Designing a nanobody against a DUF3471 protein from Pontibacter aydingkolensis

A histidine, able both to stack against other side chains and to form hydrogen bonds, is the most distinctive residue of this site. It lies among nonpolar strand residues, near an arginine, on a DUF3471 domain-containing protein from Pontibacter aydingkolensis. All structures and binding effects here are computer predictions, with no experiment behind them.

Target, possibly one domain of the protein: MRTNATQLARYAGEYQVAPKMSFIVKVNGSQLFVEAPGQDKFEVFPEAEDKLFVKVAPAQVTFEKDENGQIAKMNLHHGGRAMPAKKIN

Starting nanobody: QVQLVETGGGLVQPGGSLKLSCAASGSSIDDYIMGWYRQAPGKQRELVATMFVDLPLYSEDSVKGRFTISRDNAKNTVYLQMNSLKPEDTAVYYCNAIDALNPDLQYWGQGTQVTVSS

Co-folded model of the target and the binder:
Amino acid sequence: MRTNATQLARYAGEYQVAPKMSFIVKVNGSQLFVEAPGQDKFEVFPEAEDKLFVKVAPAQVTFEKDENGQIAKMNLHHGGRAMPAKKIN
Amino acid sequence: QVQLVETGGGLVQPGGSLKLSCAASGSSIDDYIMGWYRQAPGKQRELVATMFVDLPLYSEDSVKGRFTISRDNAKNTVYLQMNSLKPEDTAVYYCNAIDALNPDLQYWGQGTQVTVSS
């Protein structure tokens, strides 16, 4: 499964879990990073369409599209739990 | 569906330390974004720190490097380690749980008083 830089750029943005609690997704070349609020960023790697994994922890990130095919939401999967975050930018 | 009880507050001198505990019952803390808020007299309640499972999510700028949120899953308990305490940290500290899948559902403890004074 390959994801080029243009496809990775679609994921970039701010995904809000709750007030003042957002993940920031950024593209740097062919790399995608997720920044937790006030914490270090972590790199995510493509696993499948709209699904990425973290190499340094047992965590995955999935992205969901709206009715127009635009990325609307991110889910952080960790510890057998999922935390949705709505794209706000 | 989760009940939260804070303990560990008290009177401490500037520069001192306290460790707050939030014992949860009724549901696993893993299902919630767990957090600490504080409210000084006459002020709005403010967010201090949060975590999801074992992942810290938020830490307020004025407490970074001084306060650490952590947990003990075996005890279903979340902690706030407070170091280098200052008079402006004086407040009632509240434990909070936000349902990770339905964030309109929030639960609060009754709070524990922290007073930092000479």

Numbering is sequential along each chain and follows no antibody scheme. Mutations are always in the nanobody. Each design is built on and compared with the reference, the best design so far.

1. Problem: CDR3's Q106 has no lasting contact with the target. What does Q106T do? Solution: Predicted affinity is essentially unchanged, and the reference stays. Threonine also makes no steady contact, so the position appears to lie outside the interface.

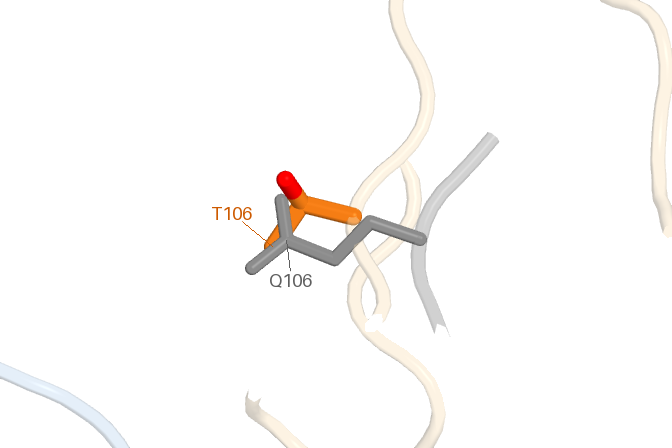
Q106T, with the old side chain gray and the new one orange; target residues, blue in close-ups, are too distant to appear here. These views use one predicted model apiece and draw its polar contacts as dashes; the text follows the consensus of the predictions, so the two can differ.

2. Problem: CDR2's P56 grazes target Q39. How does P56R fare? Solution: It gives a predicted loss and is dropped. The complex cannot be placed reliably, so contacts offer no explanation. Proline's rigid ring may help shape the loop.

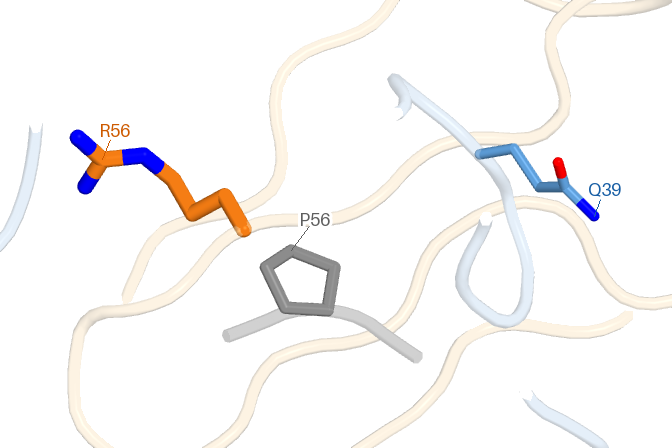
P56R beside target Q39.

3. Problem: CDR1's D31 forms a salt bridge with target R81. What follows from D31E? Solution: The mutation is predicted to be tolerated, and the reference stays. The longer glutamate only brushes R81, suggesting that this salt bridge is not essential.

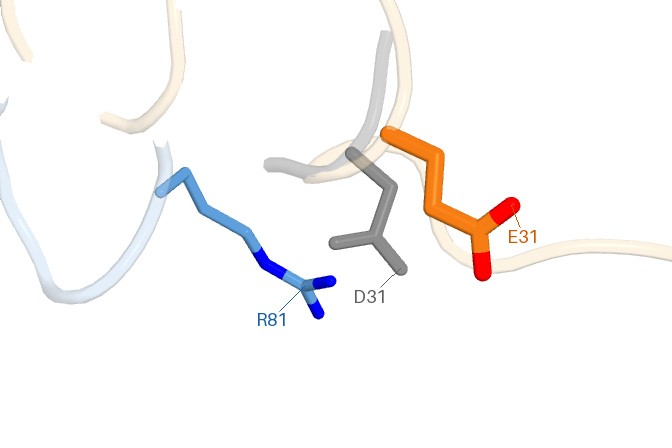
D31E beside target R81.

4. Problem: CDR1's S28 skims target R81, while CDR2's F52 rests on target R81, A82 and M83. What does S28N/F52W do? Solution: The pair is expected to enhance affinity and becomes the reference. N28 still skims R81, whereas W52 keeps the old contacts and adds target L76 and H78. The nanobody's D30 gains a backbone hydrogen bond to R81 and its L55 meets H78, while its V53 leaves R81. The broader ring plausibly covers the strands better, though neither mutation is tested alone.

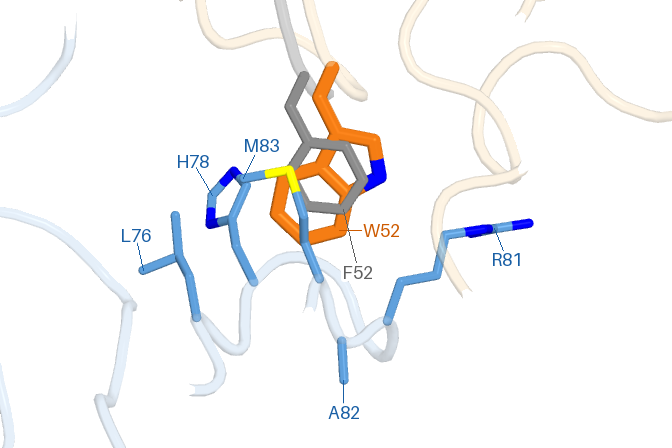
F52W against target L76, H78, R81, A82 and M83.

5. Problem: The nanobody's W52 spans target L76, H78 and R81 through M83. What about W52S? Solution: A large predicted loss rules it out. No dependable binding arrangement emerges, probably because small, polar serine cannot replace the ring's broad surface.

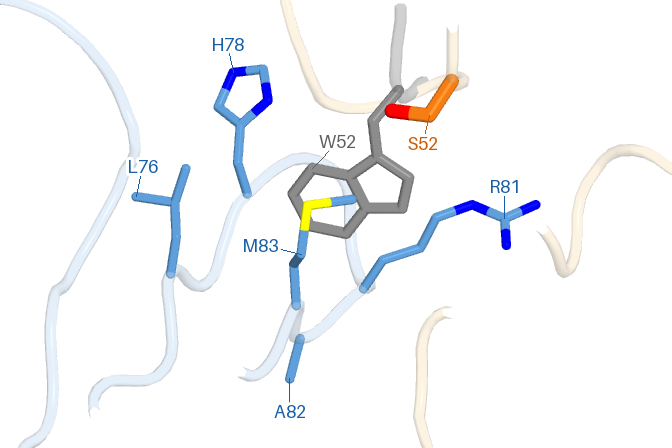
W52S with target L76, H78, R81, A82 and M83.

6. Problem: CDR2's L55 leans on target H78. How does L55M compare? Solution: Predicted binding holds level, leaving the reference in place. Methionine reaches target L76 as well as H78. The nanobody's Y58 shifts from target M21 to P37, and its I98 and P103 meet target A18. Extra contacts evidently need not bring a gain.

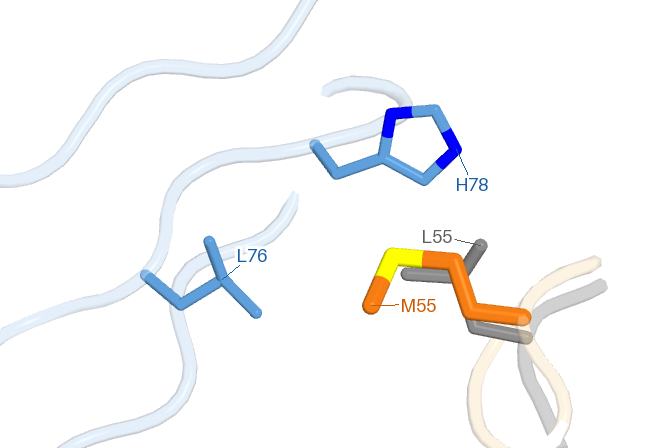
L55M near target L76 and H78.

7. Problem: CDR2's T50 touches target M21, and CDR3's A100 lightly meets target A82, M83 and P84. What does T50K/A100N do? Solution: It is expected to reduce affinity and is discarded. K50 keeps M21 and N100 hydrogen-bonds to the A82 backbone, but the nanobody's W52 loses target H78, among other shifts. A charge beside nonpolar M21 may be costly, though either mutation could be responsible.

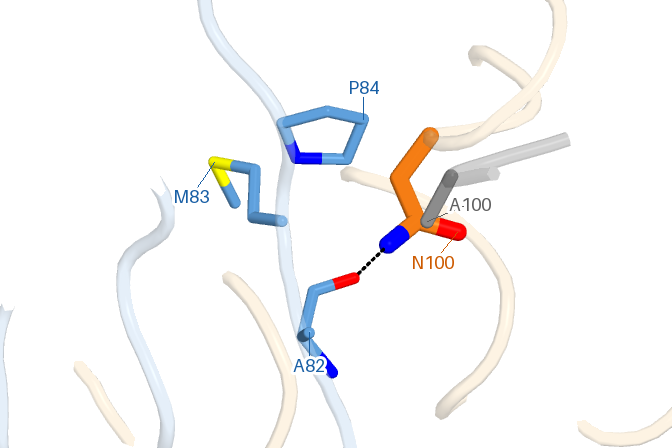
A100N beside target A82, M83 and P84.

8. Problem: CDR1's I33 nestles against target V17, M21 and M83. What is the effect of I33Y? Solution: The result is a predicted loss, so isoleucine stays. Tyrosine keeps those partners and adds target A18, while the nanobody's Y58 loses M21. The ring may be too bulky for this nonpolar patch.

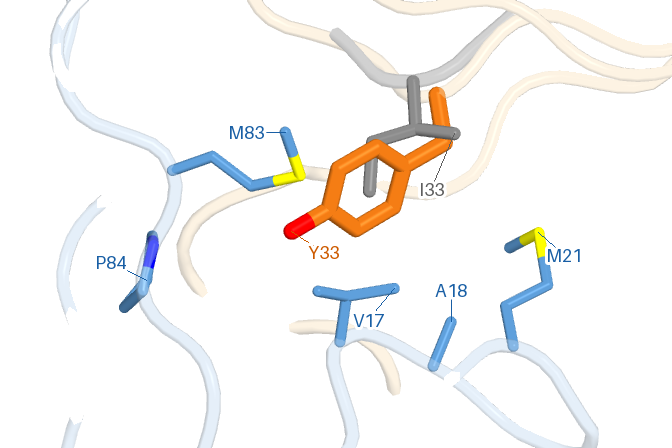
I33Y among target V17, A18, M21, M83 and P84.

9. Problem: The nanobody's W52 covers the strands around target H78 and M83, and CDR3's P103 grazes target V17. How does W52G/P103L fare? Solution: It is predicted to be severely damaging and is rejected. The modelled placement is unreliable. Given W52S, losing the ring could suffice to explain this, leaving the effect of P103L unknown.

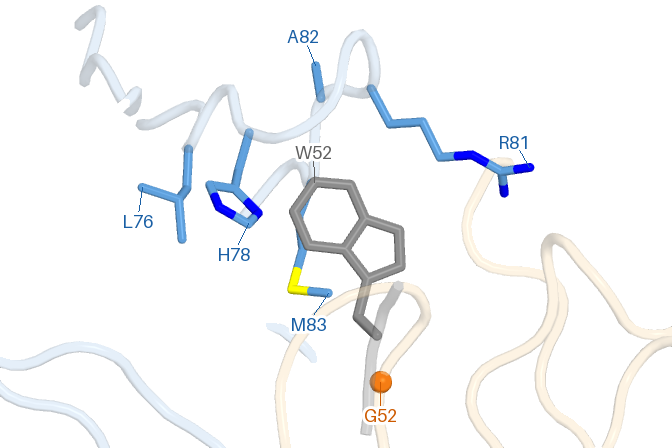
W52G with target L76, H78, R81, A82 and M83.

10. Problem: The nanobody's D31 pairs with target R81, and CDR2's Y58 lies against target M21. What does D31Q/Y58N do? Solution: A predicted loss leaves the reference standing. Q31 only brushes R81, and N58 contacts target P37, hydrogen-bonding to its backbone. The nanobody's D30 loses its bond to R81, and its W52 loses target H78. Removing the charge, the ring or both may be the cause.

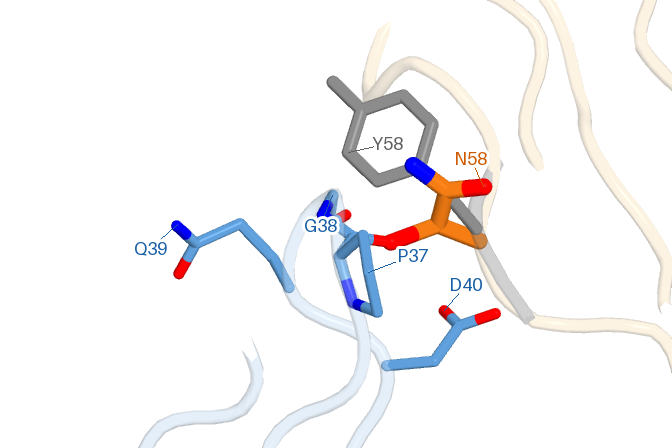
Y58N near target P37, G38, Q39 and D40, with the old binder laid onto the new pose.

11. Problem: The nanobody's L55 leans on target H78. How does L55Y compare? Solution: It is predicted to be advantageous and becomes the reference. Tyrosine contacts target L76 and H78 and hydrogen-bonds to the histidine. Nanobody L47, P56 and L57 gain contact with target K20, Q39 and F23 respectively, while the D30 and D54 hydrogen bonds and I33's contact with target M21 disappear. Methionine also reaches L76 without benefit, so the ring or its hydrogen bond probably makes the difference.

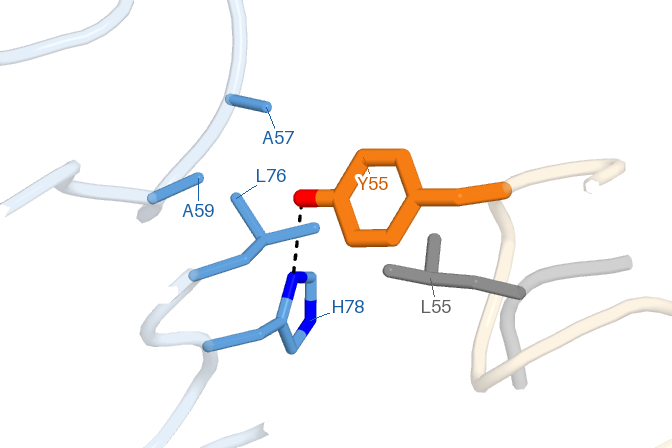
L55Y beside target A57, A59, L76 and H78.

12. Problem: The nanobody's P103 grazes target V17. What does P103M change? Solution: It is predicted to be neutral and is not kept. Methionine sits more firmly on V17, and the nanobody's Y55 reaches target F42, but these additions seem to matter little.

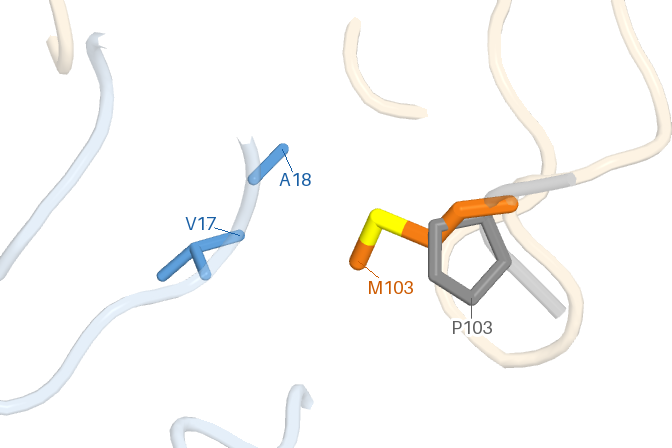
P103M near target V17 and A18.

13. Problem: CDR2's L57 fits against target M21, F23 and M83, and its neighbor S59 skims target Q39. What follows from L57F/S59M? Solution: The pair is expected to reduce affinity sharply and is dropped. F57 adds target V17, S22 and A36 but leaves M83, while M59 grazes target P37. The nanobody's Y55 loses target H78 entirely, and its L47 loses target K20. The larger ring may displace the loop, although S59M could contribute.

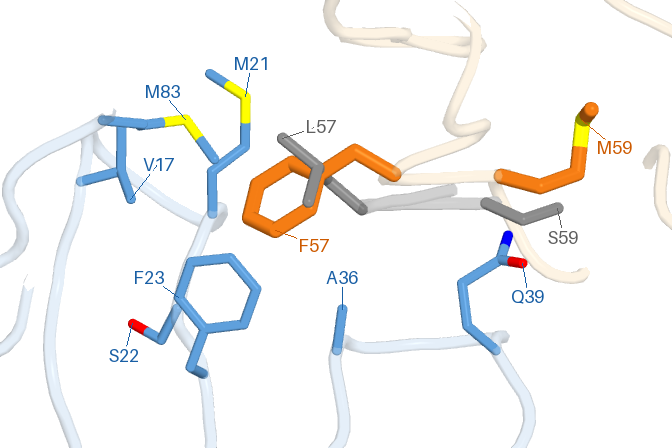
L57F/S59M with target V17, M21, S22, F23, A36, Q39 and M83.

14. Problem: CDR3's I98 makes only faint contact with target M21. What does I98R do? Solution: It brings a predicted gain and is carried into the reference. Arginine lies against target A18, with no salt bridge seen. Its length may help it reach this edge, but other designs gain an A18 contact without improving, so the explanation is incomplete.

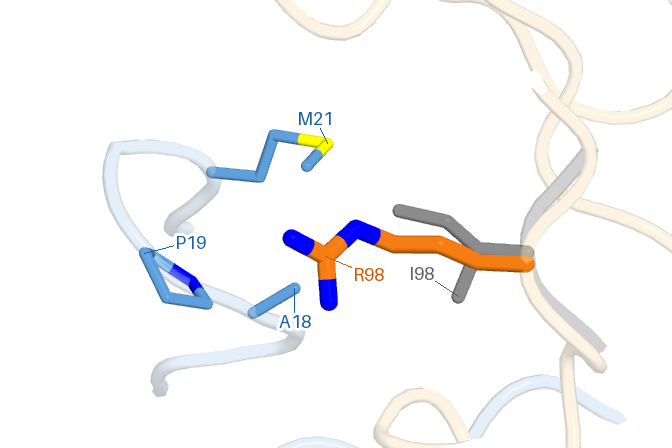
I98R near target A18, P19 and M21.

15. Problem: The nanobody's I33 now rests on target M83. How does I33M fare? Solution: The predicted loss is large, and isoleucine is retained. Methionine adds target V17 and the nanobody's R98 meets target M21, while its L47 loses target K20. These shifts hardly explain so large a drop. Together with I33Y, it suggests a preference for a compact, branched side chain.

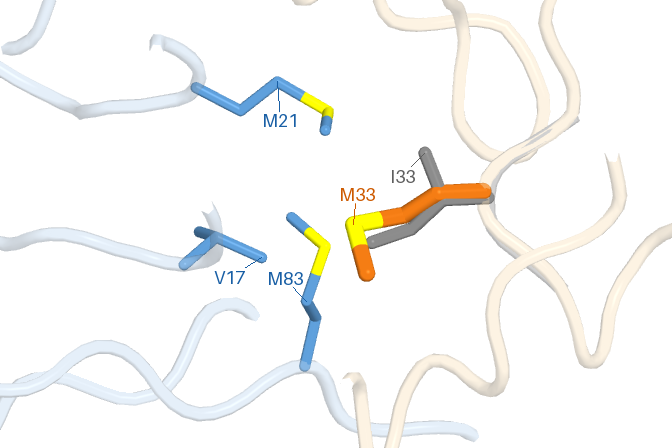
I33M among target V17, M21 and M83.

16. Problem: CDR2's V53 sits against target H78. What about V53S? Solution: It is predicted to be damaging and is set aside. Serine keeps the contact and adds a hydrogen bond to H78, which apparently does not repay the loss of valine's nonpolar bulk.

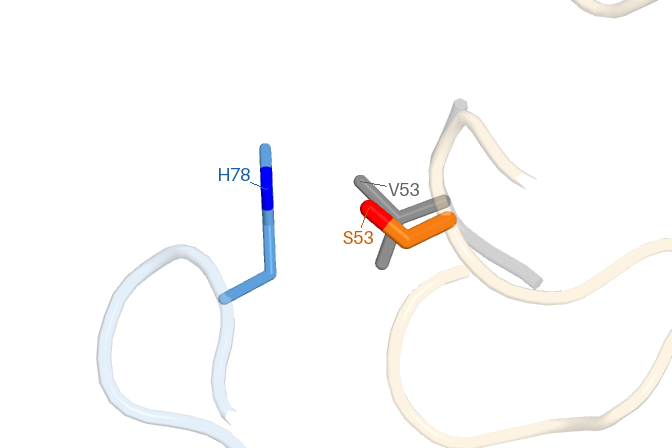
V53S beside target H78.

17. Problem: The nanobody's Y55 contacts target L76 and hydrogen-bonds to H78, and its R98 touches target A18. What does Y55E/R98A do? Solution: It is rejected with a steep predicted loss. No trustworthy complex is obtained. Both mutations remove side chains that individually brought predicted gains, but their shares cannot be separated.

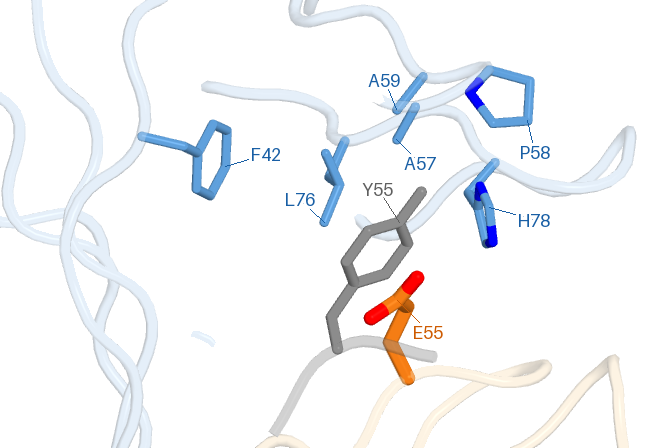
Y55E with target F42, A57, P58, A59, L76 and H78.

18. Problem: CDR1's D30 lies against target R81, and the nanobody's L57 against target M21, F23 and M83. How does D30H/L57D compare? Solution: It is expected to reduce affinity greatly and is not adopted. The binding arrangement becomes uncertain. Burying aspartate among nonpolar residues is a likely cost, though removing the acid near R81 may also matter.

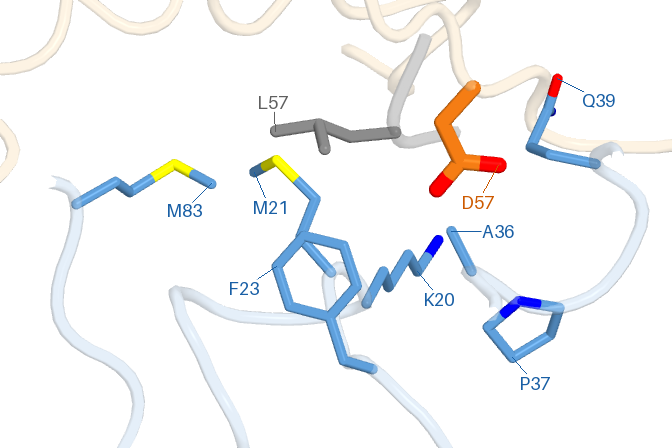
L57D, laid onto the earlier design's pose, with target K20, M21, F23, A36, P37, Q39 and M83.

19. Problem: The nanobody's Y58 now leans on target K20. What is the effect of Y58F? Solution: It is predicted to be tolerated, and the reference stays. Phenylalanine keeps the K20 contact, so the hydroxyl appears dispensable.

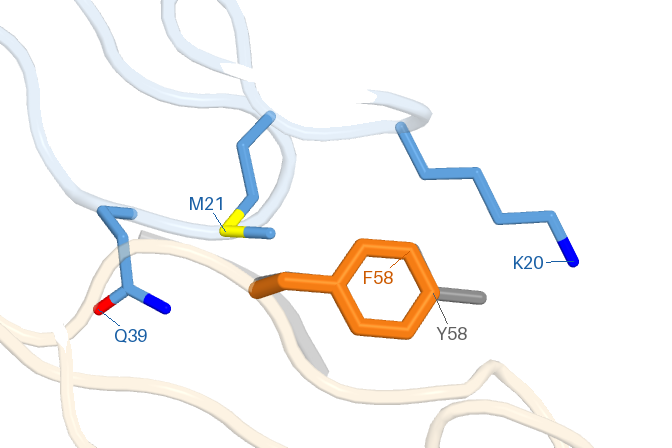
Y58F near target K20, M21 and Q39.

The best design overall is design 14, carrying S28N/F52W/L55Y/I98R. It shows a large predicted gain over the start, and its interface is modelled with confidence.

Final nanobody: QVQLVETGGGLVQPGGSLKLSCAASGSNIDDYIMGWYRQAPGKQRELVATMWVDYPLYSEDSVKGRFTISRDNAKNTVYLQMNSLKPEDTAVYYCNARDALNPDLQYWGQGTQVTVSS

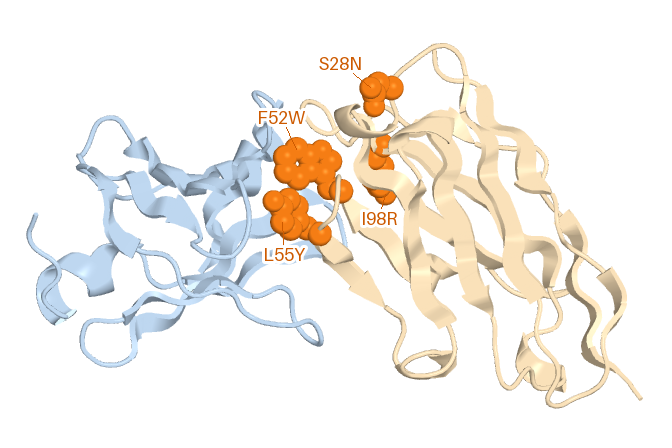
The final complex, with the target pale blue, the binder pale orange and side chains that differ from the start as orange spheres.

The predictions favor an interface carried mainly by CDR2. They prefer a broad aromatic at nanobody position 52, spanning target L76, H78 and R81 through M83, and a tyrosine at 55 that both contacts and hydrogen-bonds to H78, with nonpolar V53 alongside. The target's patch of M21, F23 and M83 appears to suit compact hydrophobic side chains, namely the nanobody's I33 and L57. Around the edges, the predictions favor arginine at 98 and keeping P56, and they accept either acid at 31 and either tyrosine or phenylalanine at 58.

They argue against shrinking position 52 or putting tyrosine or methionine at 33 and, less certainly because those mutations come in pairs, against a ring at 57 or charges at 50, 55 and 57. An added contact or hydrogen bond is not enough by itself to raise predicted affinity.